A helical minibinder against 5-formyltetrahydrofolate cyclo-ligase

The surface this binder covers on its target, a 5-formyltetrahydrofolate cyclo-ligase from Eubacteriales, takes in an arginine-rich helix, short strands, and loops bearing acidic and hydrophobic side chains. All structures and outcomes here are computed predictions, untested by experiment.

Target sequence: MSVKGDLRRAFRQRRRDKINRAAADAAIARRVLDSSAYGQARVLLGYAALPEEIQTDGILHRALAEGKALYLPRCLDDAGQMAFYRVQALEELESGSFGVREPSLAAPQYNMDLDGQALCLVPGLCFDNKGYRLGYGKGYYDRFLAKFRGVTLGLCYNDFLQDCLPVGDYDLPVQQIATENRVFTVEQGAAYE

Starting binder sequence: MSRLFKSRAEMRAEARRIARRGFEIMLDESLSLAERRRRLLRFSNRNRAAVEEIQEDLAASSDPEDRELLDQYRELQRMYYTGAVSEYAADQ

Here is the predicted structure of the unmutated complex.
Amino acid sequence: MSVKGDLRRAFRQRRRDKINRAAADAAIARRVLDSSAYGQARVLLGYAALPEEIQTDGILHRALAEGKALYLPRCLDDAGQMAFYRVQALEELESGSFGVREPSLAAPQYNMDLDGQALCLVPGLCFDNKGYRLGYGKGYYDRFLAKFRGVTLGLCYNDFLQDCLPVGDYDLPVQQIATENRVFTVEQGAAYE
Amino acid sequence: MSRLFKSRAEMRAEARRIARRGFEIMLDESLSLAERRRRLLRFSNRNRAAVEEIQEDLAASSDPEDRELLDQYRELQRMYYTGAVSEYAADQ
């Protein structure tokens, strides 16, 4: 039994009970699209949202229409390895199990050294004000973020933003968070330690 | 557009059977994640019409039993897509 496990169950329930999710998702997408980080990025590392995640299709379509390079993730193994694959149109996504959309493994893989400035959209059940997130326990984004050197932006409902989440030794925070109401840079305590 | 089920009870029974099989595949630790994903995809494709109709029906329902069953389908999606640890695993 774990504190994180109890929190995951609680926030999954809160998400199921949340009303007007479509409007909230659209508002978050608007904030992302209007942000400086999005405007400056030539490359977007997004995600093809599962039904219960904050929906990103509007962001992804807009990025493609503006000529940004879009990459979407695919988990590679049980050990937490994740890679991002090029997508040139959302219609290219393969239909996976139970309707899950995923990029082709034959597509070019994102290479941080070659592909320029990137913005990474990071999903989670919730986030705290220091940028830590509650995810699903395998650490895929934490492992990716340990080597990623671009801008990271967590997407979170405003009412799910927490003061403080439990943080493990290998958890890594995002740099910015977008809610329905704003995009903000997280608190940077490490600068004074 | 054909309807696959004569009753809600029949739909629920099939939905439970599909979910149960999905978890059997995804929780089989003798298989690599890649093999579990391949087997679930093959199973889902063989049942595509049923899976689509079931998910649509369950998503439109306010009945607590249907919502709980939909949660199982959503969990299978997460396990398939992200390799996430199942909230339905025996021990946390």

The binder has 92 residues and meets the target mainly through its second and third helices. Every mutation is in the binder. Each variant is built on and compared with the parent sequence, meaning the best design up to that point.

1. Binder Arg37, in helix 2, forms a salt bridge with target Glu102 and lies near the like charge of target Arg74. Is predicted binding gained or reduced with p.Arg37Lys? Neither; it is about the same, and the parent sequence stays. Lysine keeps the salt bridge and avoids the close approach to Arg74, so either positive side chain appears to serve.

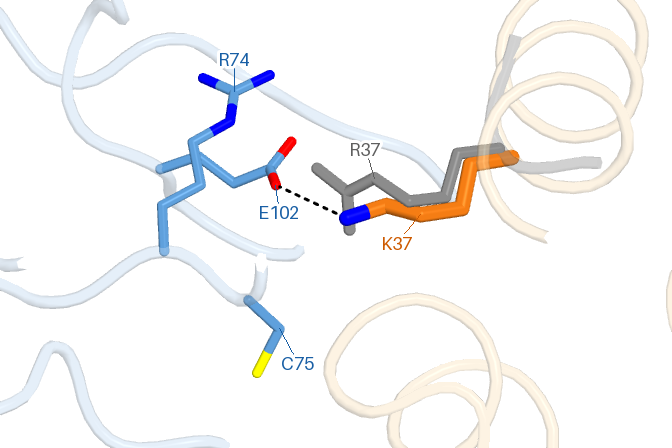
p.Arg37Lys beside target Arg74, Cys75 and Glu102, with the old side chain gray, the new one orange and target residues blue. Throughout, dashed lines are the polar contacts of just the one model drawn; the text goes by what most predictions agree on, which may be fewer bonds.

2. Binder Ser44, in helix 2, rests against target Ser97 and Phe98 and hydrogen-bonds to the Phe98 backbone. Binder Glu75, in helix 3, pairs with target Arg12. How would you summarise the predicted consequence of p.Ser44Pro + p.Glu75Lys? Greatly reduced binding, and the variant is dropped. No reliable bound arrangement emerges. Proline removes the hydroxyl and may distort the helix, while lysine puts a positive charge near Arg12; either could be responsible.

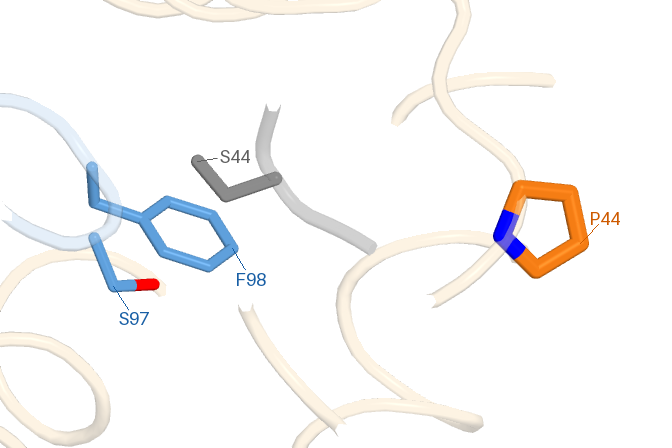
p.Ser44Pro overlaid on the earlier design's pose, with target Ser97 and Phe98.

3. Binder Leu33, in helix 2, touches target Asp77 and Asp78, and binder Leu76, in helix 3, lies against target Phe98. Does p.Leu33Ile + p.Leu76Glu leave the target bound more firmly than the parent sequence does? No, far less firmly in the prediction. The binder's placement becomes uncertain. A carboxylate pressed against an aromatic ring is the likelier problem, since burying charge is costly, but neither mutation is tested alone.

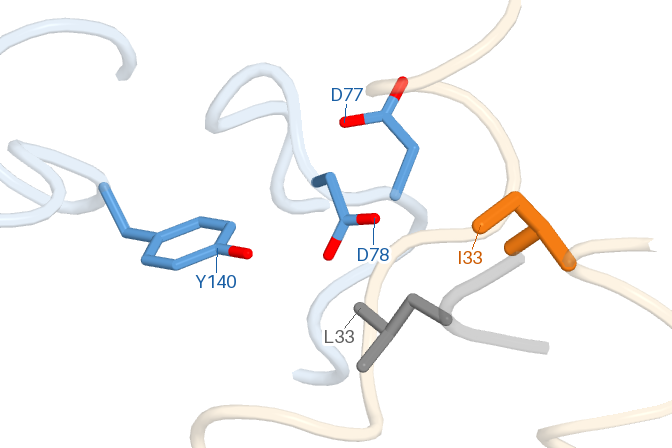
p.Leu33Ile overlaid on the earlier design's pose, with target Asp77, Asp78 and Tyr140.

4. Binder Tyr80, in helix 3, spreads over target Gly96, Ser97, Val100 and Glu102 and hydrogen-bonds to Glu102. Is p.Tyr80Lys deleterious to predicted binding? Yes, severely. The model can no longer place the binder with confidence. Lysine could in principle pair with Glu102, but its slender chain probably cannot replace the broad ring that covers this patch.

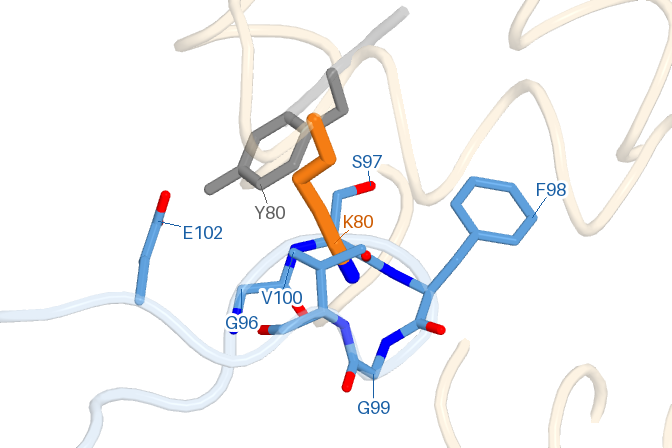
p.Tyr80Lys overlaid on the earlier design's pose, with target Gly96 through Val100 and Glu102.

5. Binder Glu75 has its salt bridge to target Arg12, while binder Val85, in helix 4, only grazes target Tyr136 and Lys138. What does p.Glu75Trp + p.Val85Leu do to binding? It is predicted to weaken it sharply, and the parent sequence stands. No dependable complex is found. Both replacements are larger and might crowd the interface, though their separate effects are unknown.

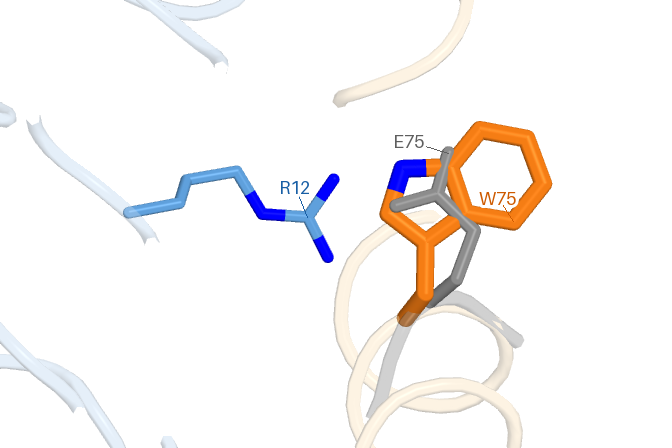
p.Glu75Trp overlaid on the earlier design's pose, with target Arg12.

6. Binder Leu40, in helix 2, contacts target Ser97 and Phe98 and makes a backbone hydrogen bond to Ser97. Is predicted binding gained or reduced with p.Leu40Arg? Reduced, by a wide margin. The binder has no well-defined position on the target. A long, charged side chain may simply not fit where the helix runs so close to this segment.

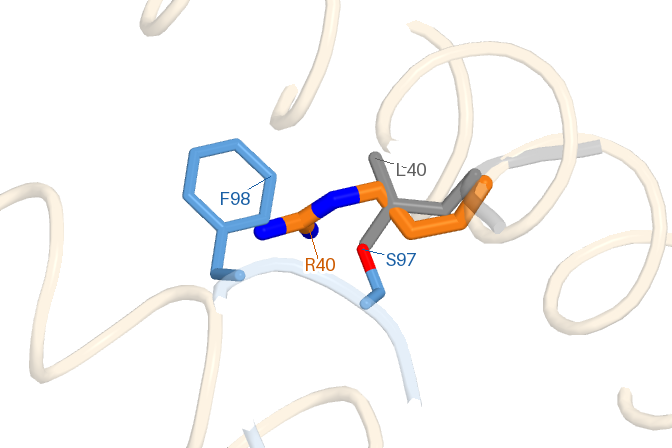
p.Leu40Arg overlaid on the earlier design's pose, with target Ser97 and Phe98.

7. The same Leu40 still sits against target Ser97 and Phe98. What, in brief, is the predicted consequence of p.Leu40Ser? Greatly enhanced binding, and this variant becomes the parent sequence. Serine keeps the backbone hydrogen bond and adds one from its side chain to Ser97. Elsewhere, binder Glu87 gains a salt bridge with target Arg12, and binder Gln77 stops packing against Phe98. Taken with the arginine result, this suggests that position 40 suits a small residue able to hydrogen-bond at close range.

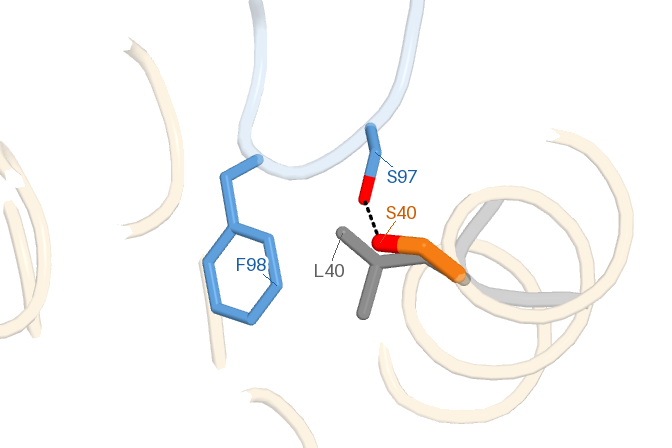
p.Leu40Ser with target Ser97 and Phe98.

8. Binder Arg36, in helix 2, forms a salt bridge with target Asp78. Would p.Arg36Tyr hold the target more firmly than the parent sequence? No, it is expected to hold it much less firmly. The model settles on no trustworthy arrangement. Tyrosine cannot balance the aspartate's charge, which suggests that this ion pair helps anchor helix 2.

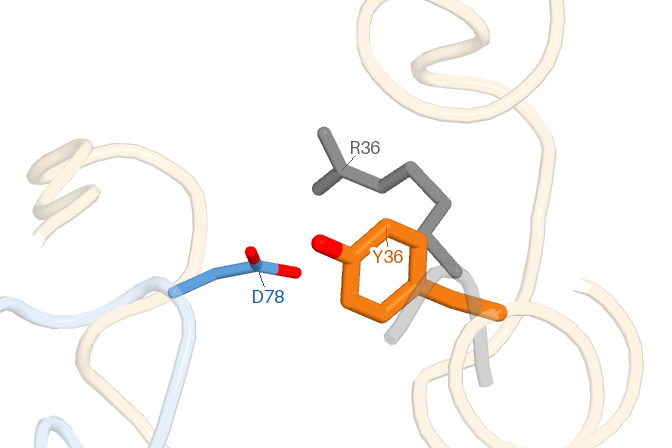
p.Arg36Tyr overlaid on the earlier design's pose, with target Asp78.

9. Binder Val51, in helix 2, touches target Phe98, and binder Tyr81, in helix 3, lies on target Leu50 and Val100. Is p.Val51Ile + p.Tyr81Arg deleterious to predicted binding? No; it is advantageous, and both mutations pass into the new parent sequence. Ile51 still touches Phe98. Arg81 retains the packing on Leu50 and Val100 while adding a salt bridge to target Glu53 and a hydrogen bond to the backbone of target Ala48. Arginine's hydrocarbon stem and charged tip plausibly suit this mixed surface, but isoleucine may share the credit. The gain comes although binder Glu75 loses its bridge to target Arg12, binder Gln77 leaves target Pro51, and binder Asp91 leaves target Arg9.

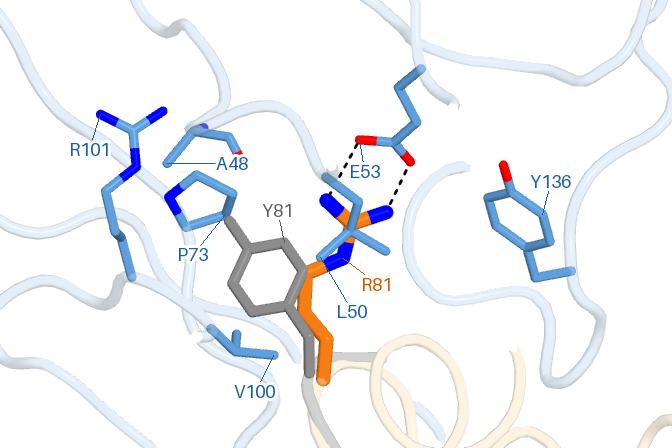
p.Tyr81Arg with target Ala48, Leu50, Glu53, Pro73, Val100, Arg101 and Tyr136.

10. Binder Asp91, in the tail, just brushes target Ser2. What does p.Asp91Arg do to predicted binding? Nothing notable; it holds steady, and the mutation is not kept. Arginine makes no lasting contact, so the charge reversal probably falls outside the working interface.

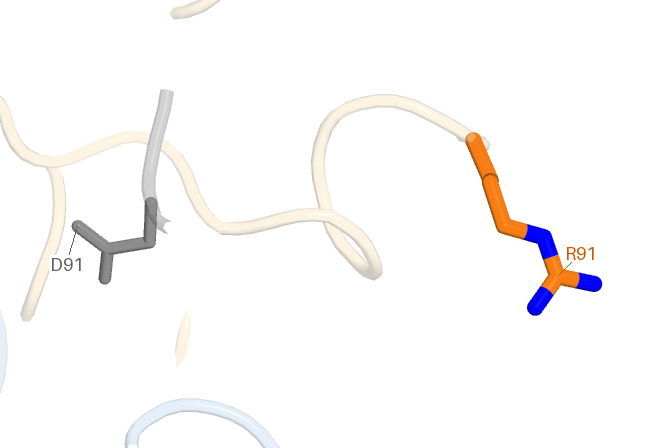
p.Asp91Arg, with the old binder overlaid on the new pose and no target residue near enough to draw.

11. Binder Leu41, in helix 2, rests on target Gly96. Binder Gln77, in helix 3, hydrogen-bonds to the backbone of target Phe98 and touches target Val100. Is predicted binding gained or reduced with p.Leu41Gln + p.Gln77Arg? Reduced, heavily, so the parent sequence remains. Yet Gln41 stays on Gly96 and adds a hydrogen bond to the backbone of target Ser95, while Arg77 packs against target Leu50, Pro51, Phe98 and Val100 and pairs with target Glu52. Against that, the bond from position 77 to the Phe98 backbone disappears, binder Arg78 loses its own bridge to Glu52, and binder Arg74 leaves Pro51 and nears the like charge of target Arg16. The new arginine may displace useful interactions, although Gln41 cannot be cleared.

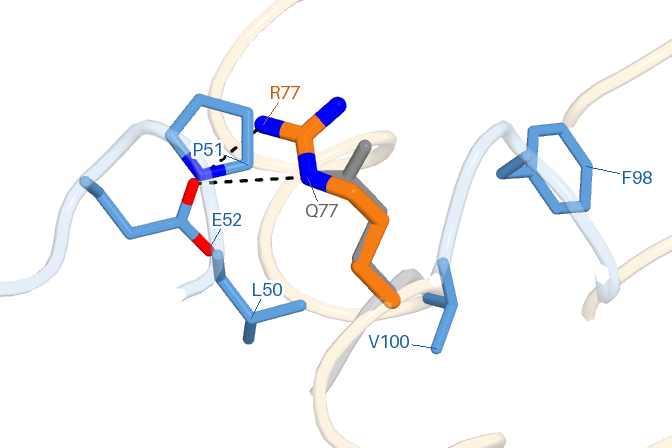
p.Gln77Arg with target Leu50, Pro51, Glu52, Phe98 and Val100.

12. Binder Ala89, in helix 4, has no persistent contact with the target. How is the predicted effect of p.Ala89Glu best summed up? Essentially unaltered binding, with no change of parent sequence. The glutamate finds no partner either, which fits a position away from the interface. Binder Leu33 slips off target Asp78 at no evident cost.

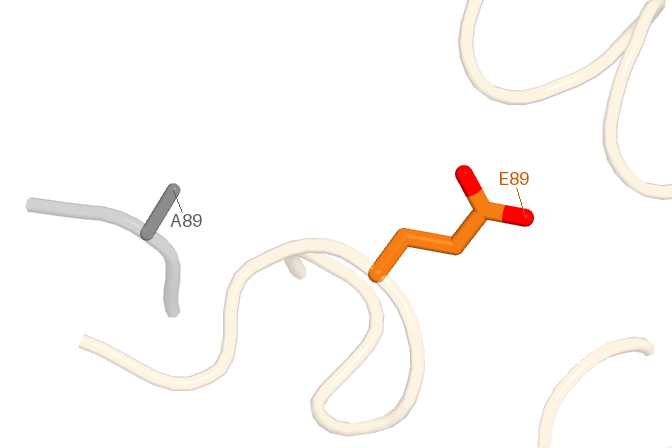
p.Ala89Glu, with the old binder overlaid on the new pose and no target residue within drawing range.

13. In the current parent sequence, Glu87 of helix 4 makes no stable contact with the target. Is the target bound more firmly with p.Glu87Asp? No, about as firmly in the prediction, and the variant is set aside. Asp87 does touch target Arg12 and form a salt bridge with it, and binder Arg78 gains contact with target Leu50. An ion pair at the rim may add little because water competes for both charges.

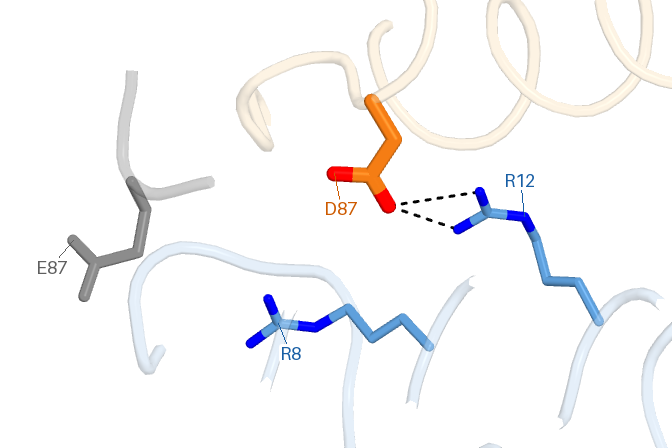
p.Glu87Asp with target Arg8 and Arg12, the old binder overlaid on the new pose.

14. Binder Glu75, like Glu87, now lacks a regular partner on the target. Is p.Glu75Asp + p.Glu87Asp deleterious to predicted binding? No, it is neutral, and the parent sequence is retained. Asp75 pairs with target Arg12, Asp87 hydrogen-bonds to the backbone of target Gly137, and binder Asp71 gains a backbone hydrogen bond with Arg12. However, Asp71 stops packing on target Arg16, and hydrogen bonds vanish from binder Gln55 to target Phe98 and from binder Tyr80 to target Glu102. The gains and losses may cancel.

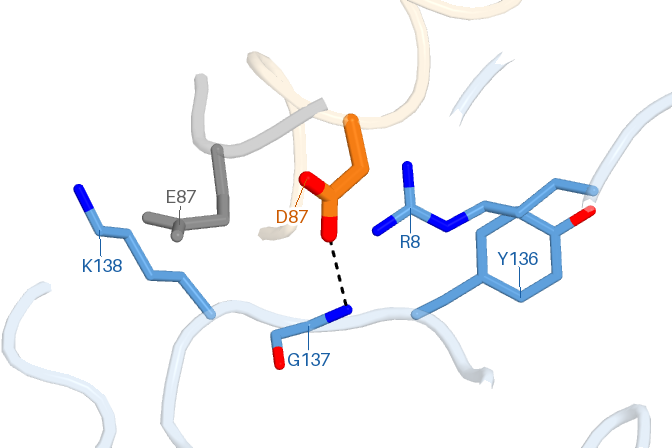
p.Glu87Asp with target Arg8, Tyr136, Gly137 and Lys138, the old binder overlaid on the new pose.

15. Binder Ile18, in helix 1, touches target Phe98, whereas the terminal Gln92 has no consistent contact. What does p.Ile18Val + p.Gln92His do to binding? Predicted binding holds steady, and neither mutation is carried forward. Valine still reaches Phe98 and histidine stays free, so the smaller hydrophobic residue seems sufficient at position 18. Binder Arg78 picks up target Leu50, while binder Leu33 lets go of target Asp78.

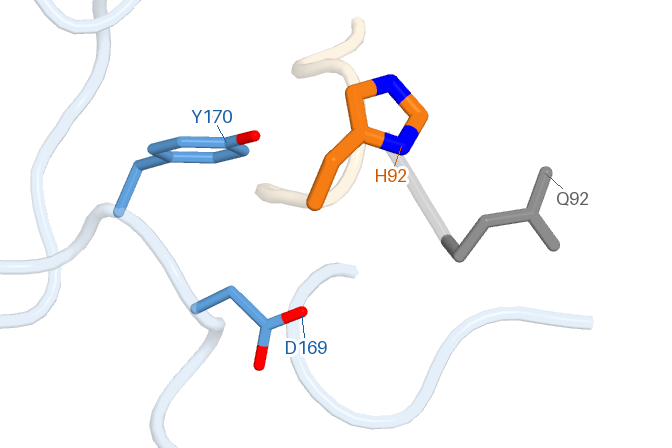
p.Gln92His with target Asp169 and Tyr170, the old binder overlaid on the new pose.

16. Binder Arg67, in helix 3, makes only glancing contact with target Arg16. Is predicted binding gained or reduced with p.Arg67Val? Neither; it is about unchanged, and the parent sequence stays. Valine is just as marginal a neighbour, so the two arginines were probably too loosely associated for their repulsion to matter.

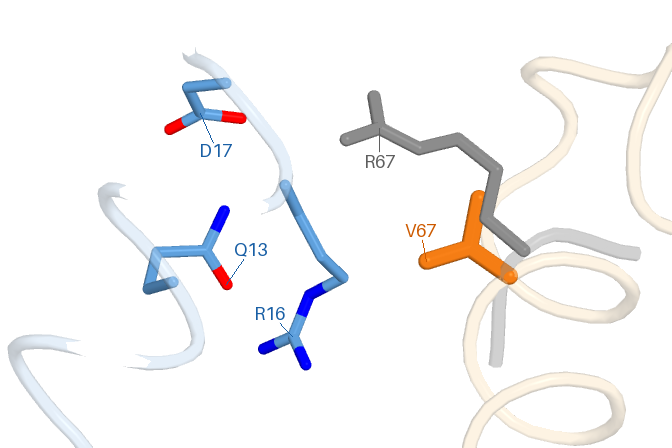
p.Arg67Val with target Gln13, Arg16 and Asp17.

The best design overall is variant 9, carrying p.Leu40Ser + p.Val51Ile + p.Tyr81Arg. Its interface is modelled with confidence, and it is predicted to bind far better than the starting design.

Final binder sequence: MSRLFKSRAEMRAEARRIARRGFEIMLDESLSLAERRRRSLRFSNRNRAAIEEIQEDLAASSDPEDRELLDQYRELQRMYRTGAVSEYAADQ

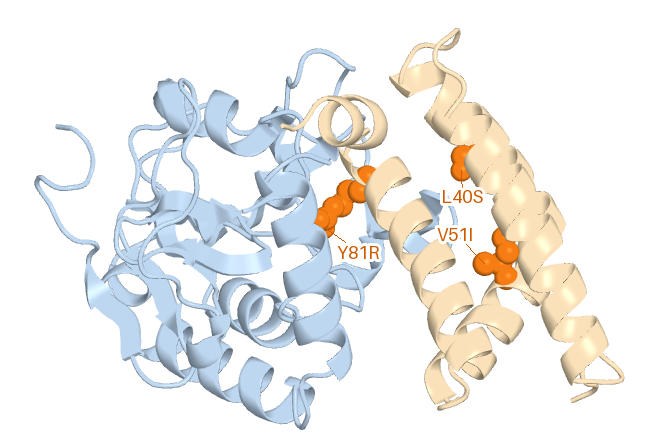
The whole final complex, with the target pale blue, the binder pale orange and side chains that differ from the start as orange spheres.

The predictions favor a binder built around the target segment from Gly96 to Glu102. Hydrophobic side chains at binder positions 18, 51, 73 and 76 surround target Phe98, while binder Ser44, Gln55 and Gln77 hydrogen-bond to its backbone. The clearest preferences are a small hydroxyl-bearing residue at position 40, facing target Ser97, and tyrosine at position 80, covering target Val100 and Glu102. Positive charges meet the target's acids: arginine at 36 for Asp78, arginine or lysine at 37 for Glu102, arginine at 78 for Glu52, and arginine at 81 for Glu53, the last supported only together with Ile51.

The predictions disfavor arginine at binder position 40, tyrosine at 36 and lysine at 80. Proline at 44, lysine or tryptophan at 75, glutamate at 76 and arginine at 77 also call for caution, though each appears only alongside another mutation. The changes tried at 67, 87 and toward the binder's tail make little difference, and added contacts are no assurance of better predicted binding, particularly when central ones are lost.